# Fitting an antibody to a charged loop on a DUF551 protein

Charged and polar side chains are at home in water, so a binder that buries them must replace the hydrogen bonds they lose. This site, on a DUF551 domain-containing protein from Coprococcus, sets a loop of glutamate, glutamine and arginine among aromatic and aliphatic residues. Everything said here about binding, structures and outcomes alike, is computed rather than measured.

Target sequence: MSNGWIPTTERLPDQREFIESYVQSAYAAEFLVTIEGADKATTLYYSQTGVWFDEQREPYKVVAWMPLPERYKG

Starting antibody Fv: VH: QVQLVQSGAEVKKPGASVKVSCKASGYTFTNYSIHWVRQAPGQGLEWMGYISKDGVLKSYHQNFKDRVTMTRDTSISTAYMELSRLRSDDTAVYYCARIYYDPLTDPGTTIWGQGTTVTVSS VL: DIVMSQSPSSLSASVGDRVTITCKSSQSLFNSYFNDNRLAWYQQKPGKSPKLLIYWASNRASGVPDRFSGSGSGTDFTLTISSLQPEDFATYYCQQSFPPWTFGQGTKLEIK

The predicted pose of the binder on its target:
């Protein structure tokens, strides 16, 4: 049904989810997101202060998110 | 060496379209956005827009929104900018650029293409 | 669009001079999400692509000499060249990085 997507209106990443998805070089978590008005899913960083942003520190309005899957281990 | 190499100069008539290519080498193309900036003769720099590292996000300046399309082809590490319904005031040098100065990952580095001159005249 | 106004439009100076170029924006460039000012300075020589000098108001880009410094916050920003060298004669642009990105009109720095 949701395919694992979590609407931001229902809840945002919690502290455990943040730590599990943390990217050291970005000082932020990384999630799969749907950006308002975008046709495709993409990835963004999520800061400790609750800001969704890209590699240029541009903030975005995110309507849904989910954890990234583990890498393929074939 | 890190570089962006653009397609050659173009001469167009009003009403035509132009598609400028921008081939990246020496870095992982899919890790970076590409911006497009133009400069009319004797004038300053004008930002046209950008396309994100995976091509999902695009942002175009309002002046070009109805006429510009930015795309990228990761299989050949090439970005494209197409401008339609050309008019004489579109005559300019068009640059692609990797503009990246985020201290979170790779601070203070930009790479610019050599520029592509587009002349629109009847 | 955020309008970027540079001053002066042109400037003549001698090697060794201290040069100051100012840039004013029509809106604050302070980004409260990251506590930075989204302002950059570029140098451009005739026939060449622009070169980044300063990002986020005061950070020197990689390889830029110490004589270049940026300062300011909010709406008022300054690029300073502390001791002008022959290679510094160029046009300088400020640029704000809230989409849509906009550049100042440029400041042409010429040899006196």
């Amino acid at each position: 049904m949701s395919n694992g997507w979590i609407p931001t209106t229902e809840r945002l990443p919690d502290q455990r989810e943040f730590i599990e998805s943390y990217v050291q070089s970005a000082y932020a978590a990384e999630f799969l997101v749907t950006i308002e008005g975008a046709d495709k899913a993409t990835t963004l960083y999520y800061s400790q202060t609750g800001v969704w942003f890209d590699e240029q520190r541009e903030p975005y309005k995110v309507v849904a998110w989910m954890p990234l899957p583990e890498r393929y281990k074939g | 060496q890190v570089q962006l190499v653009q397609s050659g100069a173009e001469v167009k008539k009003p009403g035509a379209s132009v598609k400028v290519s921008c081939k990246a080498s020496g870095y992982t193309f899919t890790n970076y956005s590409i911006h497009w900036v133009r400069q009319a003769p004797g004038q300053g720099l004008e930002w046209m827009g950008y396309i994100s590292k995976d091509g999902v996000l695009k942002s175009y300046h309002q002046n070009f929104k109805d006429r510009v399309t930015m795309t990228r082809d990761t299989s050949i590490s090439t970005a494209y900018m197409e401008l339609s319904r050309l008019r004489s005031d579109d005559t300019a040098v068009y640059y692609c650029a990797r503009i990246y100065y985020d201290p979170l990952t790779d601070p203070g580095t930009t790479i610019w293409g050599q520029g592509t001159t587009v002349t629109v005249s009847s | 669009d955020i309008v970027m106004s540079q001053s002066p439009s042109s400037l003549s100076a001698s090697v060794g001079d201290r040069v100051t170029i100012t840039c004013k924006s029509s809106q604050s460039l302070f980004n409260s999400y990251f506590n930075d000012n989204r302002l950059a300075w570029y140098q451009q020589k005739p026939g060449k692509s622009p070169k980044l000098l300063i990002y986020w108001a005061s950070n020197r880009a990689s390889g830029v000499p110490d004589r270049f410094s940026g300062s300011g916050s909010g709406t008022d920003f300054t690029l300073t060249i502390s001791s002008l060298q022959p290679e510094d004669f160029a046009t300088y642009y400020c640029q704000q990085s809230f989409p849509p990105w906009t550049f100042g009109q440029g400041t042409k720095l010429e040899i006196k």

HC and LC mark the binder's heavy and light chains, and numbering is sequential along each chain. Each trial is made from and compared with the baseline, the best design so far.

## The heavy chain at target Q56

What follows from HC I99V, given that this CDR-H3 isoleucine hydrogen-bonds to target Q56 through its backbone? Predicted affinity is higher, and the swap enters the baseline. Valine only grazes target Q56, and LC R38 loses its bond to that residue's backbone, but HC S33 gains a backbone bond to target E55. HC K53 trades packing on target E55 for a bond to the backbone of target T43. The smaller side chain may let its neighbors settle differently.

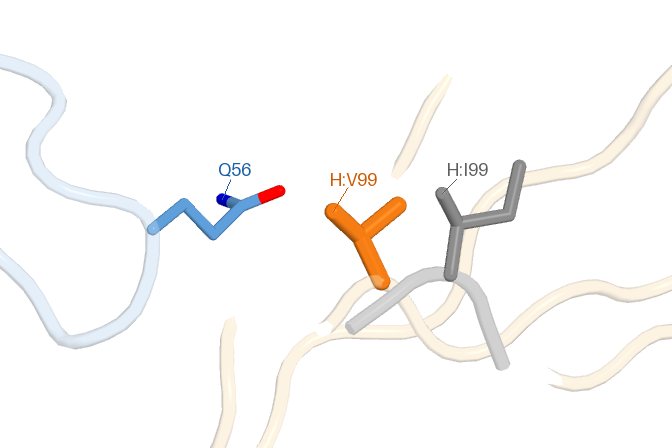
HC I99V beside target Q56, with the old side chain gray, the new one orange and the target blue. Dashes in these pictures mark polar contacts in a single prediction; a bond that most other predictions lack is treated as absent in the text.

## The flanks of the charged loop

In CDR-L1, LC Y33 rests against target V51 and P59. How does LC Y33G fare? Predicted affinity is far lower, and the variant cannot be placed reliably on the target. Glycine probably leaves this nonpolar patch uncovered.

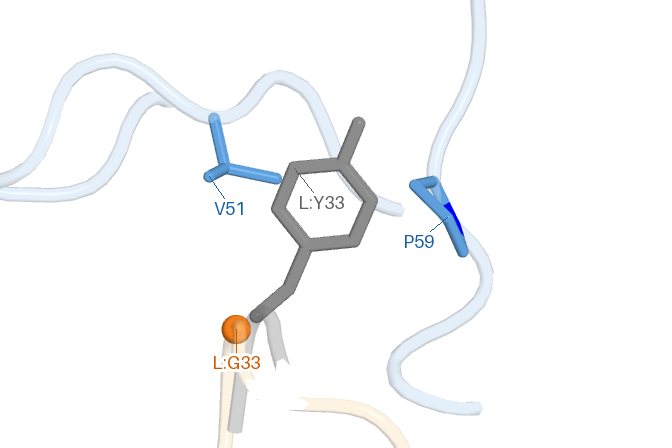
LC Y33G laid onto the earlier pose, with target V51 and P59.

Next door, LC F34 lies against target F53 and R57. What does LC F34M do? It sharply lowers predicted affinity and leaves the pose uncertain. Methionine is hydrophobic too, but a flat ring probably suits the target's phenyl and guanidinium groups better.

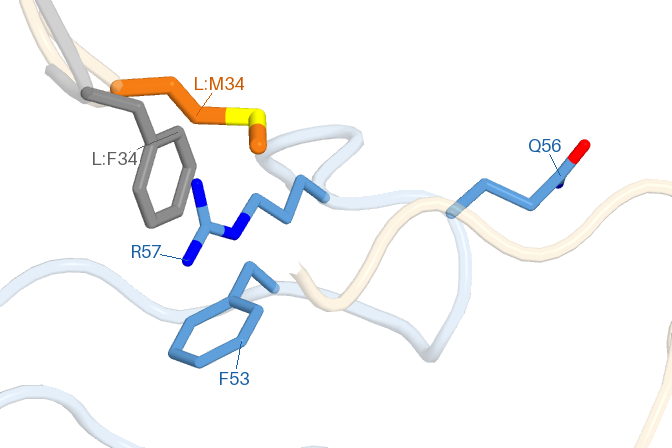
LC F34M laid onto the earlier pose, with target F53, Q56 and R57.

What about HC L104D, at a CDR-H3 leucine that touches target Y27? The result is far lower predicted affinity, with no dependable model of the complex. Stripping water from a carboxylate beside an aromatic ring is likely costly.

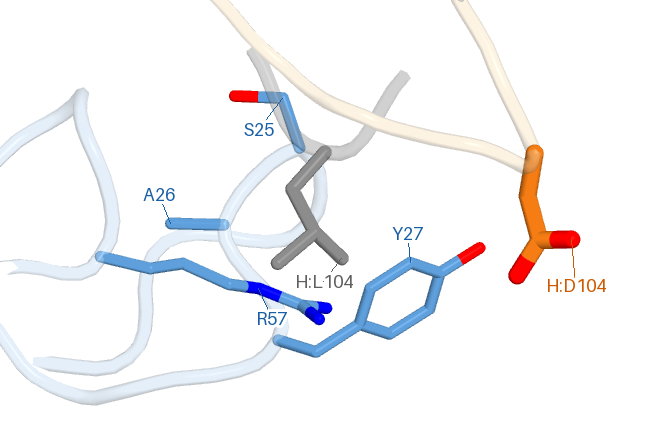
HC L104D laid onto the earlier pose, with target S25, A26, Y27 and R57.

HC V56, in CDR-H2, sits against target K40 and T42. What comes of HC V56Y? Predicted affinity falls far below the baseline's, and no clear pose emerges. A space that fits valine may be too tight for tyrosine.

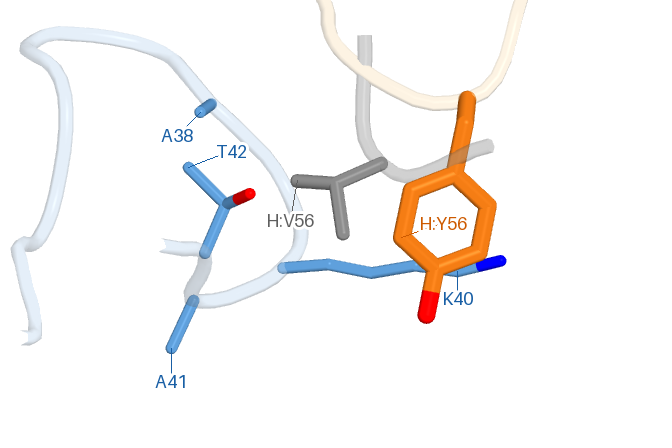
HC V56Y with target A38, K40, A41 and T42.

How does LC S97R turn out, at a CDR-L3 serine that just brushes target E58? Predicted affinity is much lower and the placement is unreliable. Despite the opposite charge nearby, arginine may simply lack room.

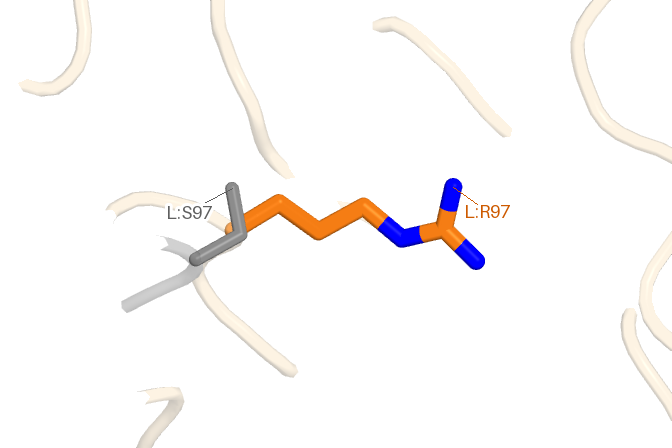
LC S97R, with no target residue close enough to be drawn.

## CDR-H3 and CDR-H1

HC G108, in CDR-H3, has no consistent contact with the target. What is the effect of HC G108L? Predicted affinity is far higher, and the swap is carried forward. Leucine itself hardly reaches target Q56, but HC V99 now packs there, while HC Y100 meets target E55 and HC Y101 bonds to it backbone to backbone. Replacing flexible glycine plausibly braces the loop in a shape that fits.

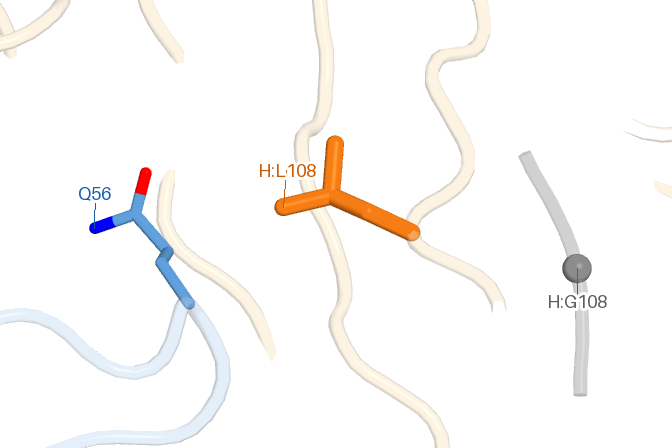
HC G108L with target Q56, the old binder laid onto the new pose.

HC S33, in CDR-H1, bonds to target E55 through both backbone and side chain, and HC Y101 leans on target R57 alongside its own backbone bond. What happens with HC S33T+Y101K? The pair gives far lower predicted affinity and no trustworthy pose. Lysine may be repelled by target R57, but this trial cannot separate the swaps.

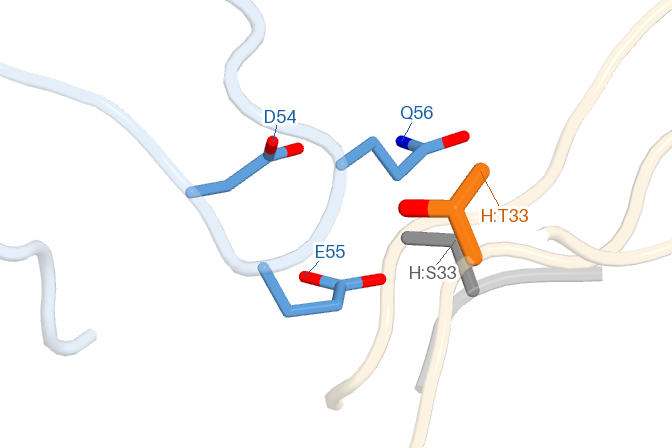
HC S33T laid onto the earlier pose, with target D54, E55 and Q56.

And HC S33V, at that same serine bonded to target E55? Predicted affinity is far lower. Valine keeps the backbone bond and touches target Q56, but the side-chain bond disappears, as does one from HC Y50 to target Y60. The glutamate seems to need a hydroxyl partner.

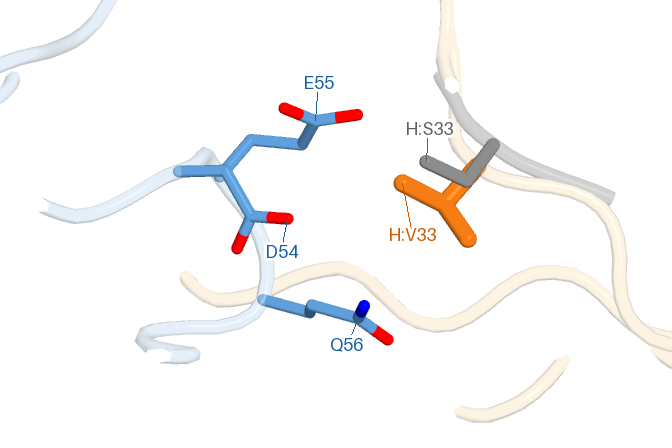
HC S33V with target D54, E55 and Q56.

HC Y101K+L108V changes the tyrosine at target E55 and R57 and the leucine skimming target Q56. Where does it land? Its predicted affinity is lower than the baseline's. Lysine retains only a faint contact with target E55, valine makes no steady contact, and HC Y100 slips off target E55. Either swap could be loosening CDR-H3.

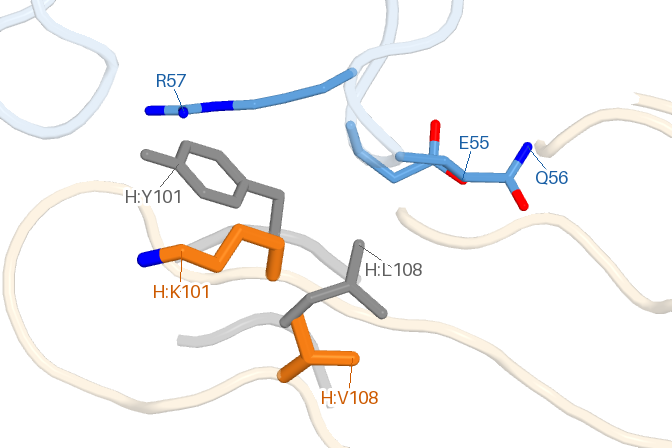
HC Y101K+L108V with target E55, Q56 and R57.

## The edges of the interface

In this baseline, HC L104 touches target S25 and Y27. What does HC L104Y bring? Predicted affinity is essentially unchanged, so leucine stays. Tyrosine keeps both contacts, packs against target Q24, and bonds to its backbone and to target Y22. Those gains may be offset by the cost of burying a hydroxyl, or by HC Y100 losing its packing on target E55.

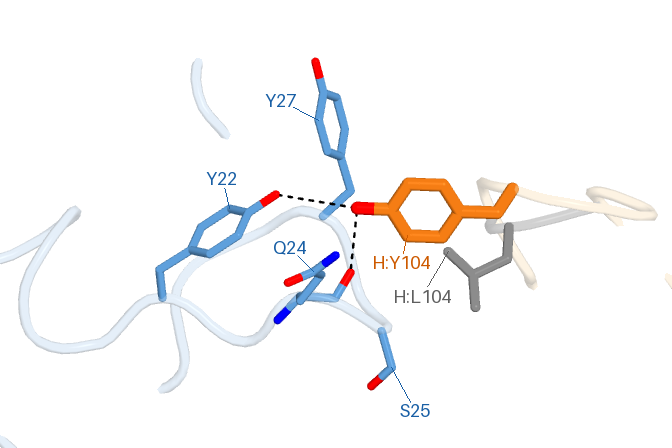
HC L104Y with target Y22, Q24, S25 and Y27.

HC N31 only skims target E55, while HC S33 bonds to it. How does HC N31L+S33V compare? Predicted affinity is far lower, with the pose unresolved. The valine swap already does similar harm alone, so the leucine's effect is unknown.

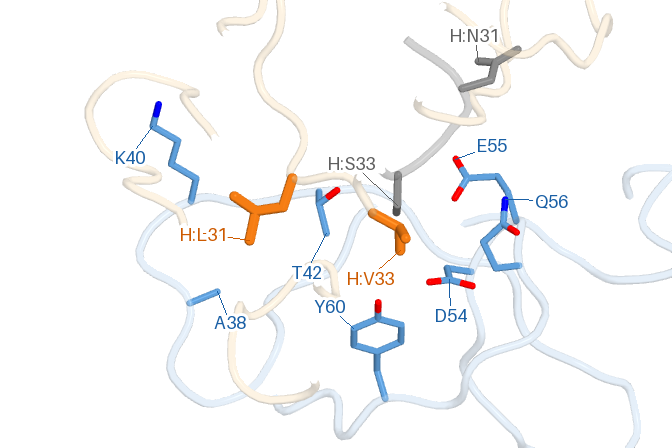
HC N31L+S33V with target residues including D54, E55 and Q56.

What results from LC N31Y, at a CDR-L1 asparagine in slight contact with target P59? The swap leaves predicted affinity far lower and the binding geometry uncertain. Rings often pack well on proline, but this one may crowd the loop that carries LC Y33 and F34.

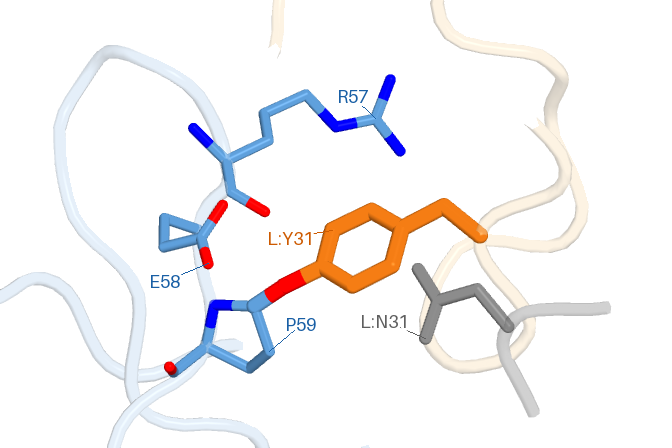
LC N31Y with target R57, E58 and P59.

## Around target E55

How does HC Y101P affect the design, given the tyrosine's backbone bond to target E55 and packing on target R57? Predicted affinity drops steeply. Proline touches target E55 but has no amide hydrogen to donate, and both original interactions vanish. That loss, with CDR-H3 slipping off target A26, probably outweighs gains such as a salt bridge from LC D36 to target R57.

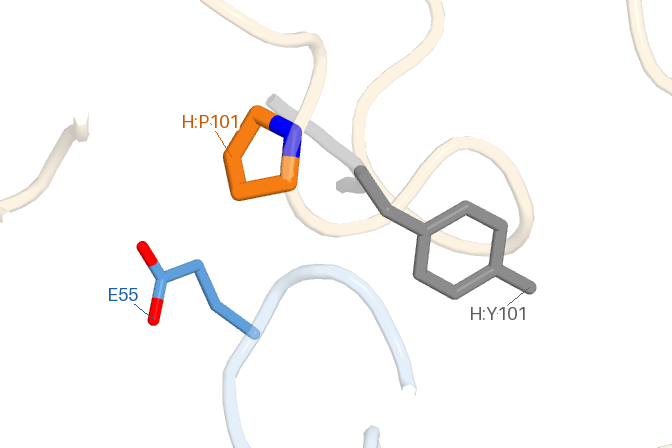
HC Y101P with target E55, the old binder laid onto the new pose.

HC S33T+K58I alters the serine bonded to target E55 and a CDR-H2 lysine with no steady target contact. What is the outcome? Predicted affinity is higher, and both swaps join the baseline. Threonine keeps both bonds and packs against target Q56, as HC Y101 now does, while isoleucine stays off the target. HC Y50 lets go of target Y60, and LC P99 of target E58. A hydroxyl plus a methyl plausibly suits this spot, though neither swap can be credited alone.

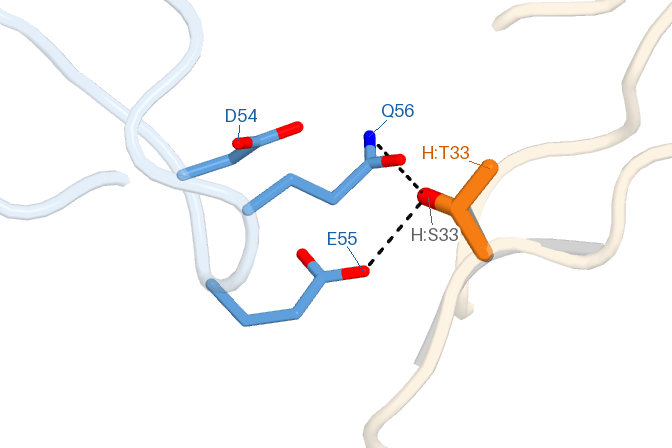
HC S33T with target D54, E55 and Q56.

HC Y100 lies against target E55, so what of HC Y100H? Predicted affinity holds about level, and the baseline keeps tyrosine. Histidine scarcely reaches target E55 and HC Y101 loses a bond to target R57, but HC Y32 now packs on target E55, perhaps compensating.

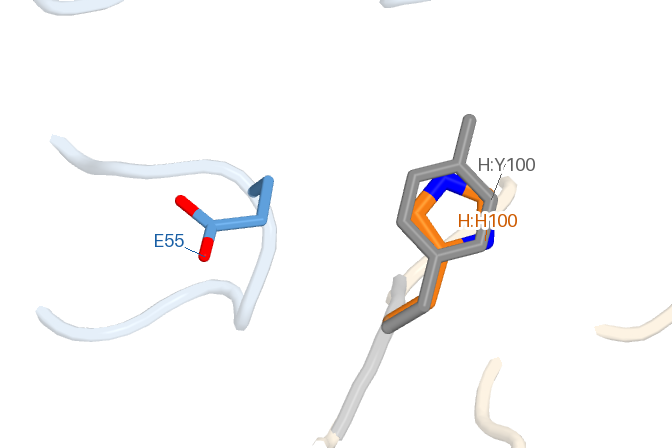
HC Y100H with target E55.

What does HC T33H do, at the threonine that bonds to target E55 and touches target Q56? Far lower predicted affinity follows, without a convincing pose. Histidine can form hydrogen bonds, but its ring is probably too bulky here.

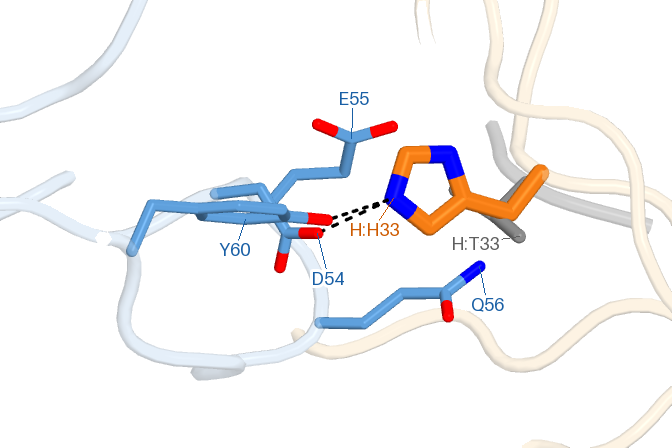
HC T33H with target D54, E55, Q56 and Y60.

## The whole interface

The best design carries HC S33T+K58I+I99V+G108L. Its predicted affinity is far higher than the starting design's, and its interface is modelled with confidence.

Final sequence: VH: QVQLVQSGAEVKKPGASVKVSCKASGYTFTNYTIHWVRQAPGQGLEWMGYISKDGVLISYHQNFKDRVTMTRDTSISTAYMELSRLRSDDTAVYYCARVYYDPLTDPLTTIWGQGTTVTVSS VL: DIVMSQSPSSLSASVGDRVTITCKSSQSLFNSYFNDNRLAWYQQKPGKSPKLLIYWASNRASGVPDRFSGSGSGTDFTLTISSLQPEDFATYYCQQSFPPWTFGQGTKLEIK

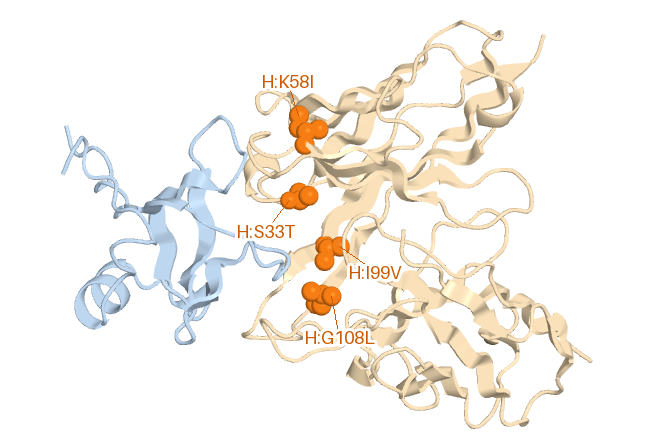
The final complex, with the target pale blue, the binder pale orange and side chains that differ from the start as orange spheres.

The predictions favor a binder that matches the target's E55 to E58 stretch with polar partners. A small hydroxyl side chain at HC 33 and the backbone of HC Y101 hold target E55, and the tyrosine's ring covers target F53, Q56 and R57. HC H35 bonds to target Q56 and LC R38 pairs with target E58, though neither is varied here. Valine at HC 99 and leucine at HC 108 appear to support this arrangement.

Around that center, the predictions favor aromatic rings at LC 33 and 34, a compact nonpolar residue at HC 56, and leucine or tyrosine at HC 104, while HC 100 accepts tyrosine or histidine. They argue against proline at HC 101, aspartate at HC 104, losing the hydroxyl at HC 33, and bulky replacements at HC 33, HC 56, LC 31 or LC 97.